The target was a predicted RNA-binding protein, YcfA, of the HicA-like mRNA interferase family, from Sphingomonas laterariae.

Target sequence: MNVYYLLALAFERVYTIHTKGDEGMKSREVIKILKKAGWIEQRQSGSHKQFRHPDQPERGVVTVPHPKAEMAIGTLKSIEDKSGVALR

Starting nanobody, numbered sequentially along the chain: QVQLVESGGGSVQAGGSLRLSCAASGSVSDLFPMGWFRQAPGKEREGVAALYIVVDRTYYANSVKGRFTVSLDNAKNTVYLQMNSLKPEDTALYYCAADRRPKGRLLSPEGYAYWGQGTQVTVSA

Backbone model:
Amino acid sequence: MNVYYLLALAFERVYTIHTKGDEGMKSREVIKILKKAGWIEQRQSGSHKQFRHPDQPERGVVTVPHPKAEMAIGTLKSIEDKSGVALR
Amino acid sequence: QVQLVESGGGSVQAGGSLRLSCAASGSVSDLFPMGWFRQAPGKEREGVAALYIVVDRTYYANSVKGRFTVSLDNAKNTVYLQMNSLKPEDTALYYCAADRRPKGRLLSPEGYAYWGQGTQVTVSA
Repeated sequence: MNVYYLLALAFERVYTIHTKGDEGMKSREVIKILKKAGWIEQRQSGSHKQFRHPDQPERGVVTVPHPKAEMAIGTLKSIEDKSGVALR
Repeated sequence: QVQLVESGGGSVQAGGSLRLSCAASGSVSDLFPMGWFRQAPGKEREGVAALYIVVDRTYYANSVKGRFTVSLDNAKNTVYLQMNSLKPEDTALYYCAADRRPKGRLLSPEGYAYWGQGTQVTVSA
């Protein structure tokens, strides 16, 4: 199987060497992760975005403060616990 | 279905370097994390490094920070683990892992559903 064809269609990148290390996580990154994991954005309430997962209604609403240049560790932990999605 | 194939293992003297490769196949557009794990004889599998592709972030075990580097070549659907300043304690079977559903911790094996067969790394004193 030619895996290069599959990646070329999905990412359109030739080569990537560097990624961010332990820098604080931004709210837009958390939102990308939640959306990729199937969480669907609801209406924003003030400075917060709210998400629900259609296949996991028992988890209720996950709330993400946004925009934030660096998310507090306690907030990241709360989002992880409520969503079941790994952030770190 | 994702299939993962590791390569690049071998024997090296302490202080040396190796680069491991993990070629992925299948529906990689749905992959979230990819990670490197290792298992020494008689020990539990432990996380070494992870790449969270969607946000382009890397994570490292404390024991390898500053010595190991993860990178991605999107065109080749391949994740690399560059291992520098190798120590005898790095001797292990190294596995590549991936998942479509990120859960748990990124350096914990329970968060990954797809695993390669492993490639042996042996570091002599």

All structures and binding effects here are computed predictions, and experiments might show otherwise.

The first step combined L31D in CDR1 with V54W and V55F in CDR2, and predicted binding was far weaker than for the parent, the best design so far. The binder's Val54 and Val55 had rested on a target helix, sharing Ile33, while Leu31 had no steady contact. The variant could not be placed reliably. Aromatic rings may have been too bulky for the helix face, though no swap was tested alone.

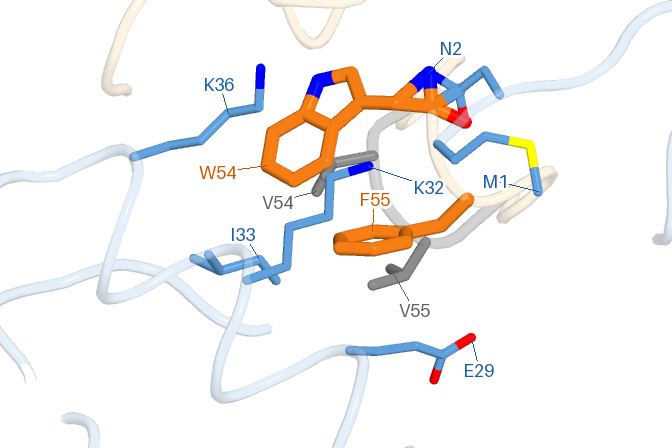
V54W and V55F near target Glu29, Lys32, Ile33 and Lys36, with old side chains gray, new ones orange and target residues blue. Dashes in these pictures mark polar contacts in a single prediction; the text follows the consensus of the predictions, so the two can differ.

P102A, in CDR3, was predicted to be affinity-neutral and was not kept. Like proline, alanine made a backbone-to-backbone hydrogen bond with target Ala86, a bond that evidently did not need the ring. The binder's Arg57 gained contact with target Lys20, to no apparent benefit.

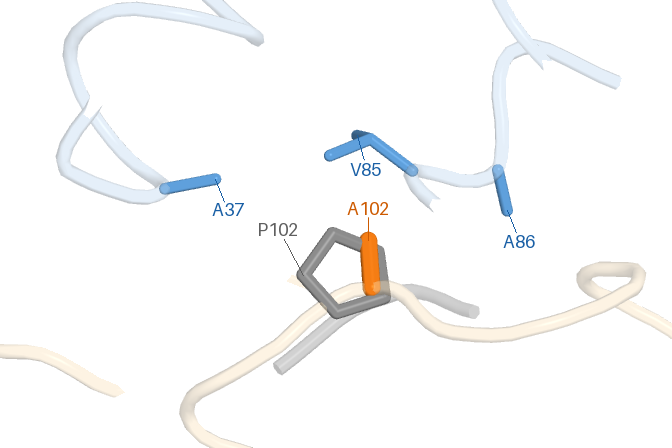
P102A beside target Val85 and Ala86.

With D30E in CDR1 and R57K and Y59L in CDR2, the binder was expected to underperform the parent. Asp30 had no stable partner, but Arg57 had formed a salt bridge with target Glu29 and hydrogen bonds to the backbone of Glu23 and Gly24, and Tyr59 had bonded to the backbone of target Leu87. No dependable pose emerged. Lysine lacks arginine's spread of hydrogen-bond donors and leucine has no hydroxyl, so either could have mattered.

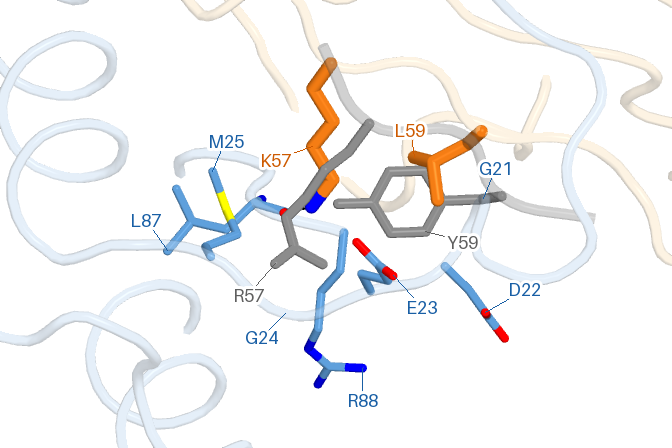
R57K and Y59L with target Gly21 to Met25, Leu87 and Arg88.

Against the parent, L106E in CDR3 gave far weaker predicted binding. Leucine had lain against target Ala86 and Arg88, with a backbone hydrogen bond to the latter, and the variant's position was uncertain. Although glutamate might have paired with that arginine, the site appeared to prefer nonpolar packing, perhaps also because target Glu80 was nearby.

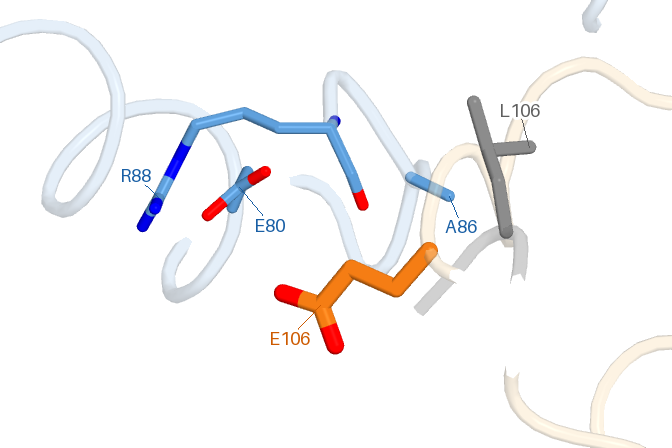
L106E overlaid on the parent's pose, near target Glu80, Ala86 and Arg88.

The CDR3 pair R101S and P102A was computed to be neutral for affinity, and the parent stayed. Ser101 grazed target Ala37, where arginine had made no lasting contact, and Ala102 preserved the backbone bond to target Ala86. The binder's Val54 slipped off target Lys36 without evident cost.

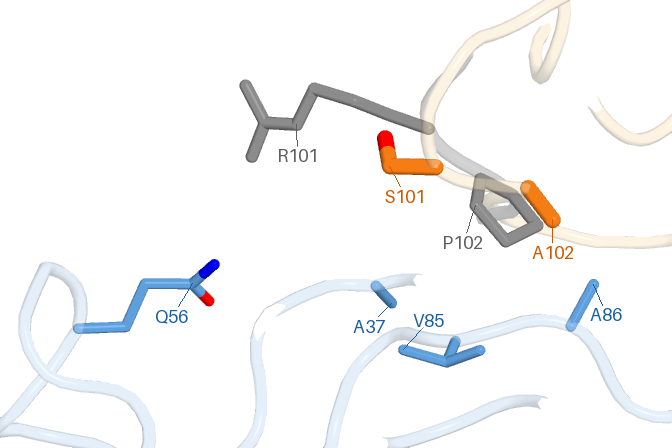
R101S and P102A near target Ala37, Val85 and Ala86.

Given Y52W in CDR2 and R101H and G104F in CDR3, the binder was predicted to fall far short of the parent. Tyr52 had packed against target Ile33 and hydrogen-bonded to the backbone of Ala86. The binder's Gly104 had skimmed target Gly84, Ala86 and Arg88, while Arg101 lay free. The complex could not be modelled with confidence; a lost hydroxyl or crowding where glycine had been were plausible causes.

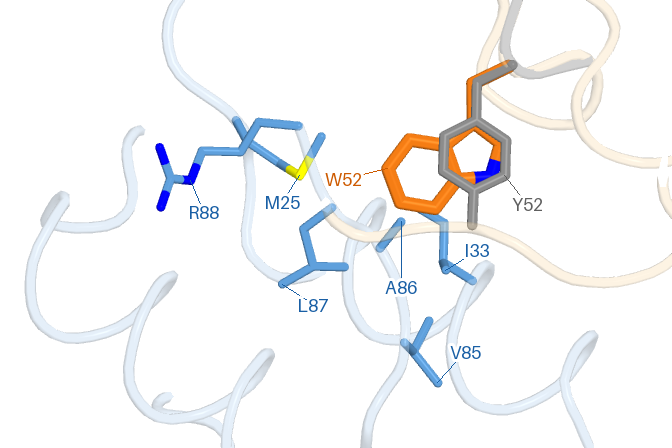
Y52W superimposed on the parent's pose, among target Met25, Ile33 and Val85 to Arg88.

V28I and P33S in CDR1, with P102A, gave stronger predicted binding, and this design became the parent. Binder positions 28 and 33 had no steady target contact before or after, and Ala102 kept its backbone bond. The pose shifted, bringing the binder's Tyr52 onto target Leu87 and taking Val55 off target Lys32. Since P102A alone had been neutral, the CDR1 swaps may have helped by reshaping their loop, but their shares could not be separated.

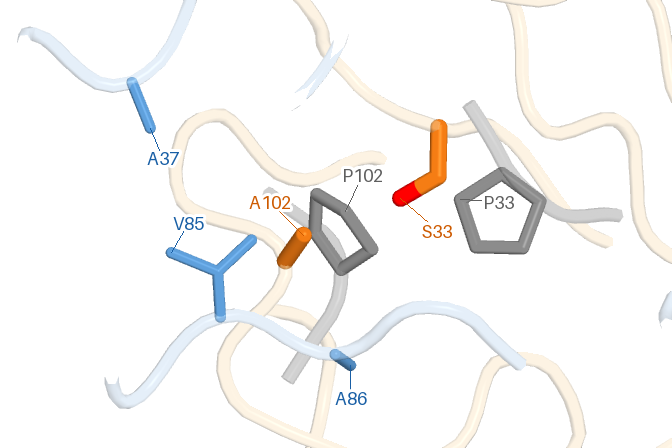
P33S and P102A with target Ala37, Val85 and Ala86.

F32D in CDR1, with A102G and R105K in CDR3, was predicted to reduce affinity. In a shifted pose, Asp32 traded phenylalanine's packing on target Lys36 and Ala37 for a salt bridge to Lys36. Gly102 retained the backbone bond, but Lys105 lost arginine's salt bridge to target Glu80 and its packing on Arg88, while staying near that residue's like charge. The new ion pair apparently did not repay the losses.

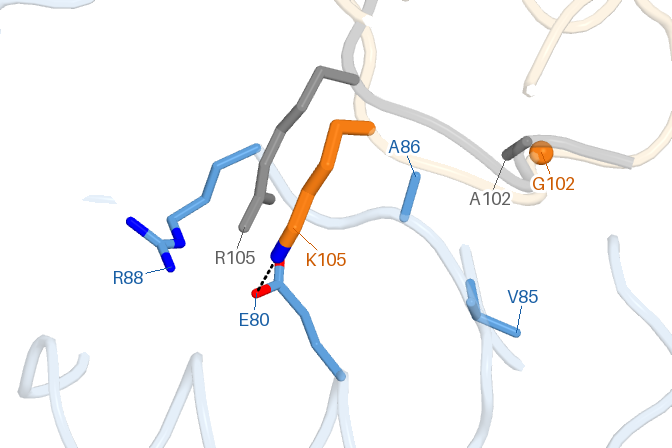
A102G and R105K near target Glu80, Ala86 and Arg88.

Carrying R57E, A102L and L106E, the binder lagged far behind the parent in predicted affinity and had no well-defined pose. Arg57 had been bonded along the backbone of the target loop from Lys20 to Gly24 and paired with Glu29; glutamate could not donate those bonds and would face a like charge. L106E had already been damaging alone, so the cost of R57E, or of enlarging the backbone-bonded Ala102, remained unknown.

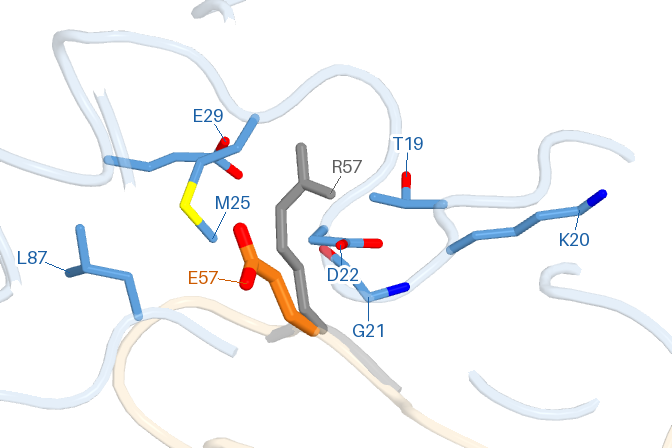
R57E laid onto the parent's pose, near target Thr19 to Asp22, Met25 and Glu29.

Relative to the parent, V55I with R105E bound more weakly in the prediction. Ile55 covered target Glu29 and Ile33 just as valine had. Glu105 gave up the salt bridge to target Glu80 and only brushed Arg88, making the charge reversal the likelier cause.

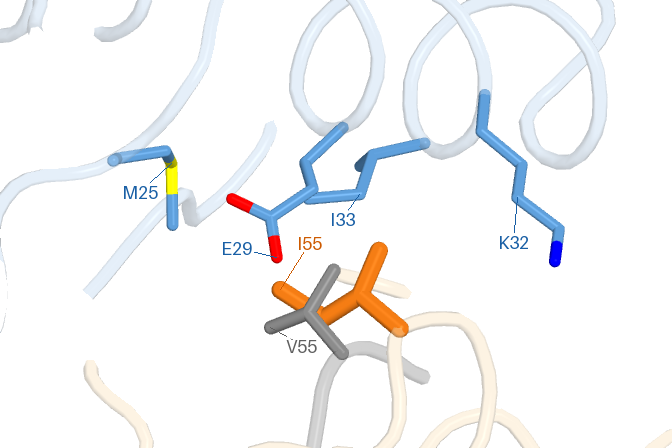
V55I beside target Glu29, Lys32 and Ile33.

F32S, Y52R and Y59D together were predicted to lower affinity sharply, and no trustworthy pose was found. The binder's Phe32 had covered target Lys36 and Ala37, Tyr52 had covered Ile33 and Leu87, and Tyr59 had lain on Gly21 and Arg88. Replacing these rings with polar or charged groups probably stripped away much of the packing surface.

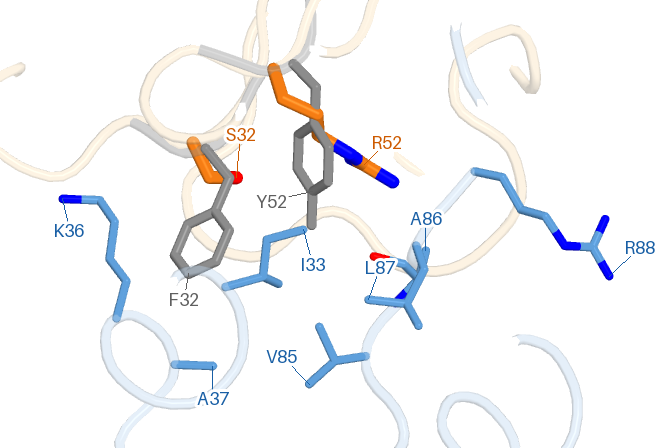
F32S and Y52R overlaid on the parent's pose, near target Ile33, Lys36, Ala37 and Leu87.

With D30Q and R101S, the binder was predicted to outperform the parent and replaced it. Gln30 touched target Lys36 as lightly as aspartate had, and binder position 101 remained out of steady contact. The pose moved, but the contacts at these positions did not explain the gain.

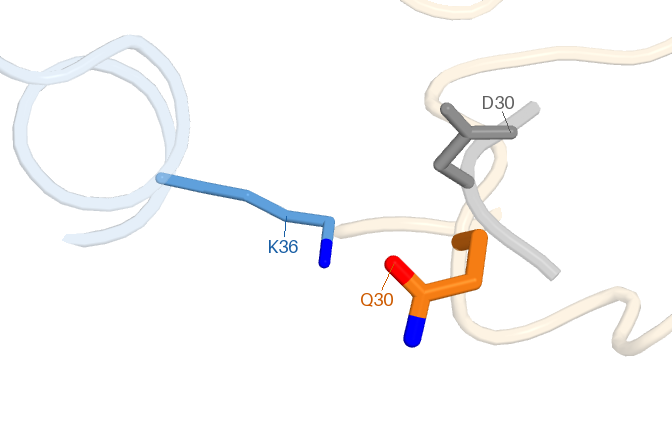
D30Q beside target Lys36.

S29E in CDR1 with V55Y left predicted binding far weaker than the parent's. Ser29 had just reached target Lys36, and Val55 had fitted against target Glu29 and Ile33. The variant's placement was unreliable. As in the first step, a ring at binder position 55 may have crowded the helix, although it again had company.

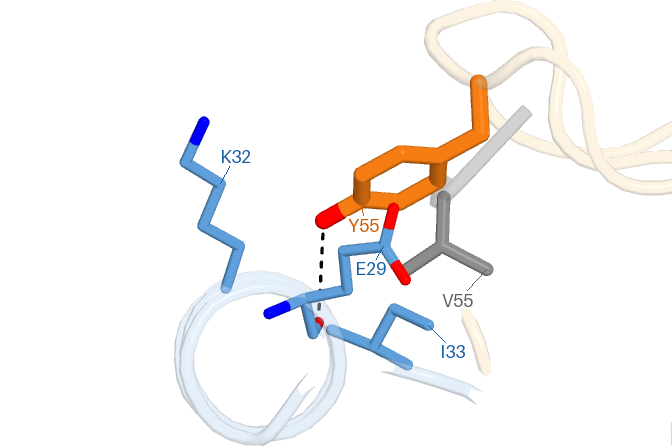
V55Y near target Glu29, Lys32 and Ile33.

R100P, in CDR3, was predicted to enhance affinity and was carried forward. Neither arginine nor proline made steady contact with the target, so the effect was presumably indirect. Proline restricts the backbone and may have held the loop in a shape suited to binding.

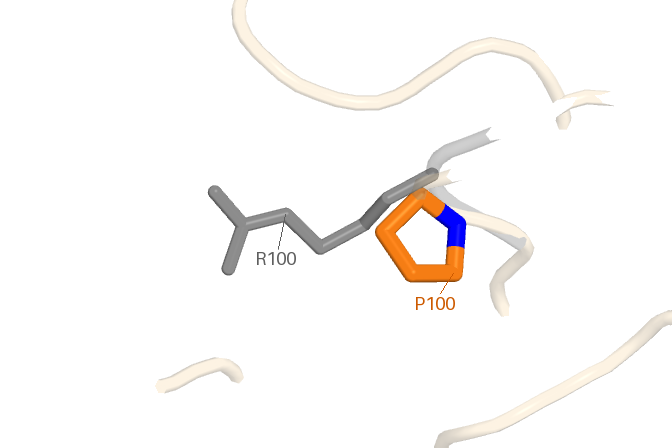
R100P, with no target residue close enough to be drawn.

When I28V, Q30D and A102P restored starting residues, the binder was expected to trail the parent. Contacts at the swapped positions were unchanged, but the binder's Tyr59 lost its packing on target Arg88. The earlier swaps thus seemed useful as a group, even without new contacts of their own.

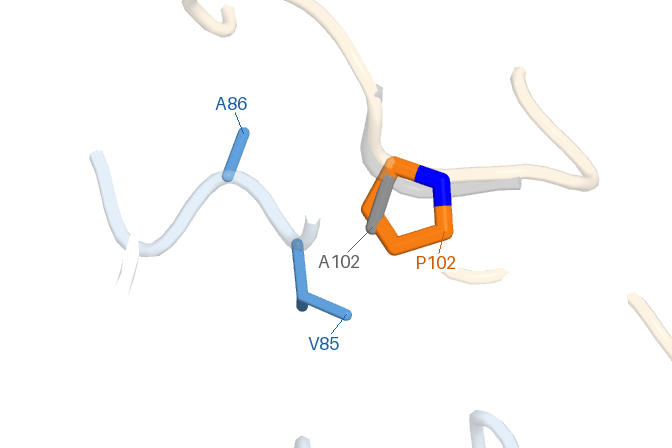
A102P near target Val85 and Ala86, with the old binder laid onto the new pose.

Q30N, G104V and L106G made modelled binding far weaker than the parent's. Asn30 and Val104 kept only marginal contact with target Lys36 and Ala86, respectively. Gly106 scarcely reached target Arg88, where leucine had packed, and the binder's Arg57 lost its bond to the backbone of target Gly21. Removing the leucine side chain was a likely contributor, consistent with L106E.

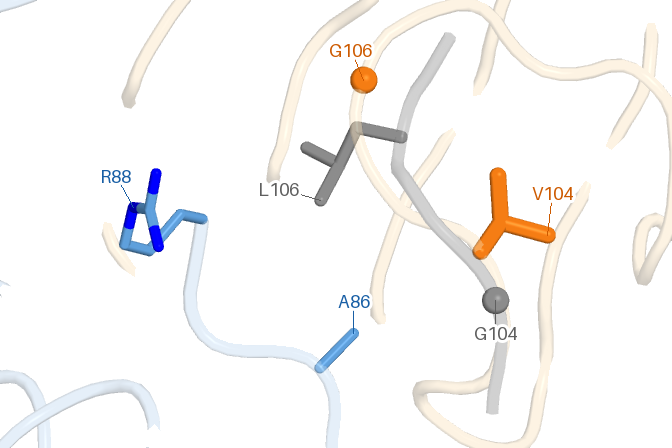
G104V and L106G beside target Ala86 and Arg88.

Q30N with K103Y in CDR3 was computed to reduce affinity. Asn30 stayed at the fringe, while Tyr103 packed on target Gly84, which lysine had only skimmed, and Ala102 gained contact with target Val85. However, the binder's Tyr52 left target Leu87 and Arg57 again lost its bond to target Gly21. Extra packing in CDR3 seemed to come at the expense of CDR2.

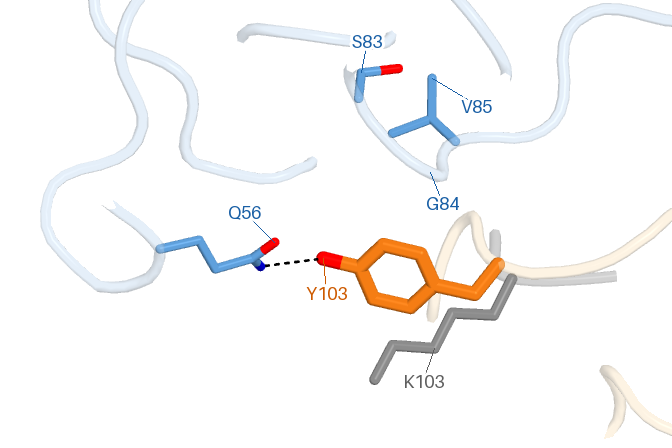
K103Y near target Ser83, Gly84 and Val85.

With S29R, Y52W and L106V, the binder underperformed the parent in the prediction. Arg29 kept serine's backbone hydrogen bond to target Lys36. Trp52 spread onto target Met25, Ala86 and Arg88 but lost tyrosine's hydrogen bond to Ala86, and Val106 exchanged packing on Arg88 for a backbone bond. As the pose shifted, the binder's Arg57 and Tyr59 lost their holds on target Gly21 and Arg88, respectively. The larger ring may have displaced its neighbors.

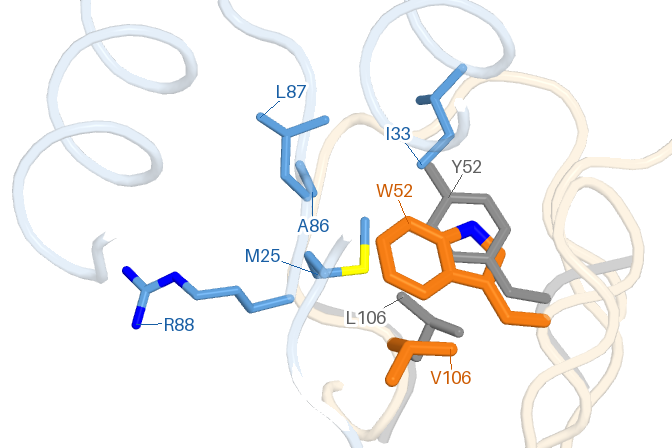
Y52W and L106V among target Met25, Ile33 and Ala86 to Arg88.

Compared with the parent, L31I, Y59N and R105Y gave far weaker predicted binding. Ile31 gained a backbone hydrogen bond to target Lys36, and Tyr105 packed and hydrogen-bonded against target Glu80 and Arg88, at the price of the salt bridge. Asn59 surrendered tyrosine's packing on target Gly21, Asp22 and Arg88, and the binder's Arg57 came away from the Gly21 backbone. The added hydrogen bonds apparently could not replace the ring and the ion pair.

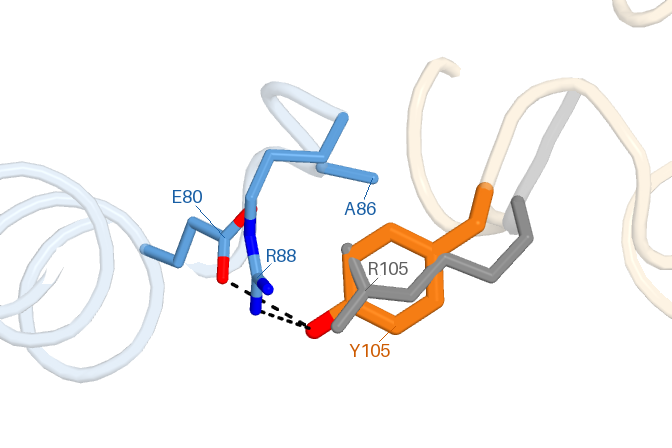
R105Y with target Glu80, Ala86 and Arg88.

The best design overall arose at the R100P step and carried V28I, D30Q, P33S, R100P, R101S and P102A. It was predicted to bind far better than the starting nanobody, with moderate confidence in the modelled interface.

Final sequence: QVQLVESGGGSVQAGGSLRLSCAASGSISQLFSMGWFRQAPGKEREGVAALYIVVDRTYYANSVKGRFTVSLDNAKNTVYLQMNSLKPEDTALYYCAADPSAKGRLLSPEGYAYWGQGTQVTVSA

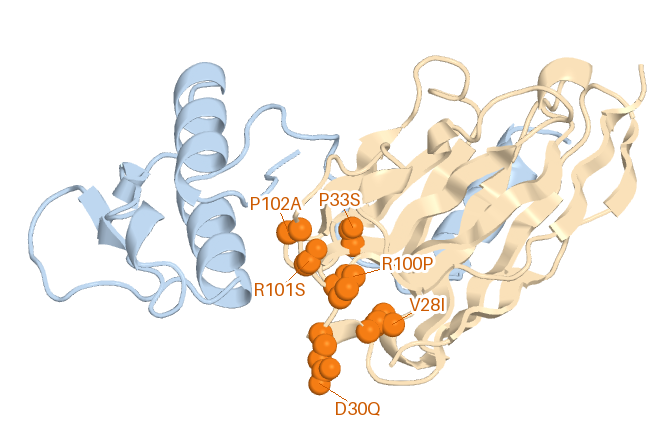
The final complex, with the target pale blue, the binder pale orange and side chains that differ from the start as orange spheres.

The predictions favored a binder that gripped three parts of this target. The helix from Glu29 to Ala37 suited the binder's aromatic Phe32 and compact Val54 and Val55. The target loop from Thr19 to Met25 was held by the binder's Arg57, which donated hydrogen bonds to its backbone and paired with target Glu29, supported by the backbone of Thr58 and the ring of Tyr59. The target's tail, Ala86 to Arg88, suited the ring and hydroxyl of Tyr52, a backbone bond from position 102 and nonpolar packing from Leu106, while Arg105 bridged to target Glu80.

The predictions disfavored acid at binder position 106 most directly. Designs with rings at 54 or 55, bulk at 104, or replacements for Phe32, Tyr52, Arg57, Tyr59 or Arg105 also fared worse, though always with other swaps present. The predicted gains came from keeping those contact side chains and adjusting CDR1 and CDR3 residues whose own side chains made little or no contact with the target.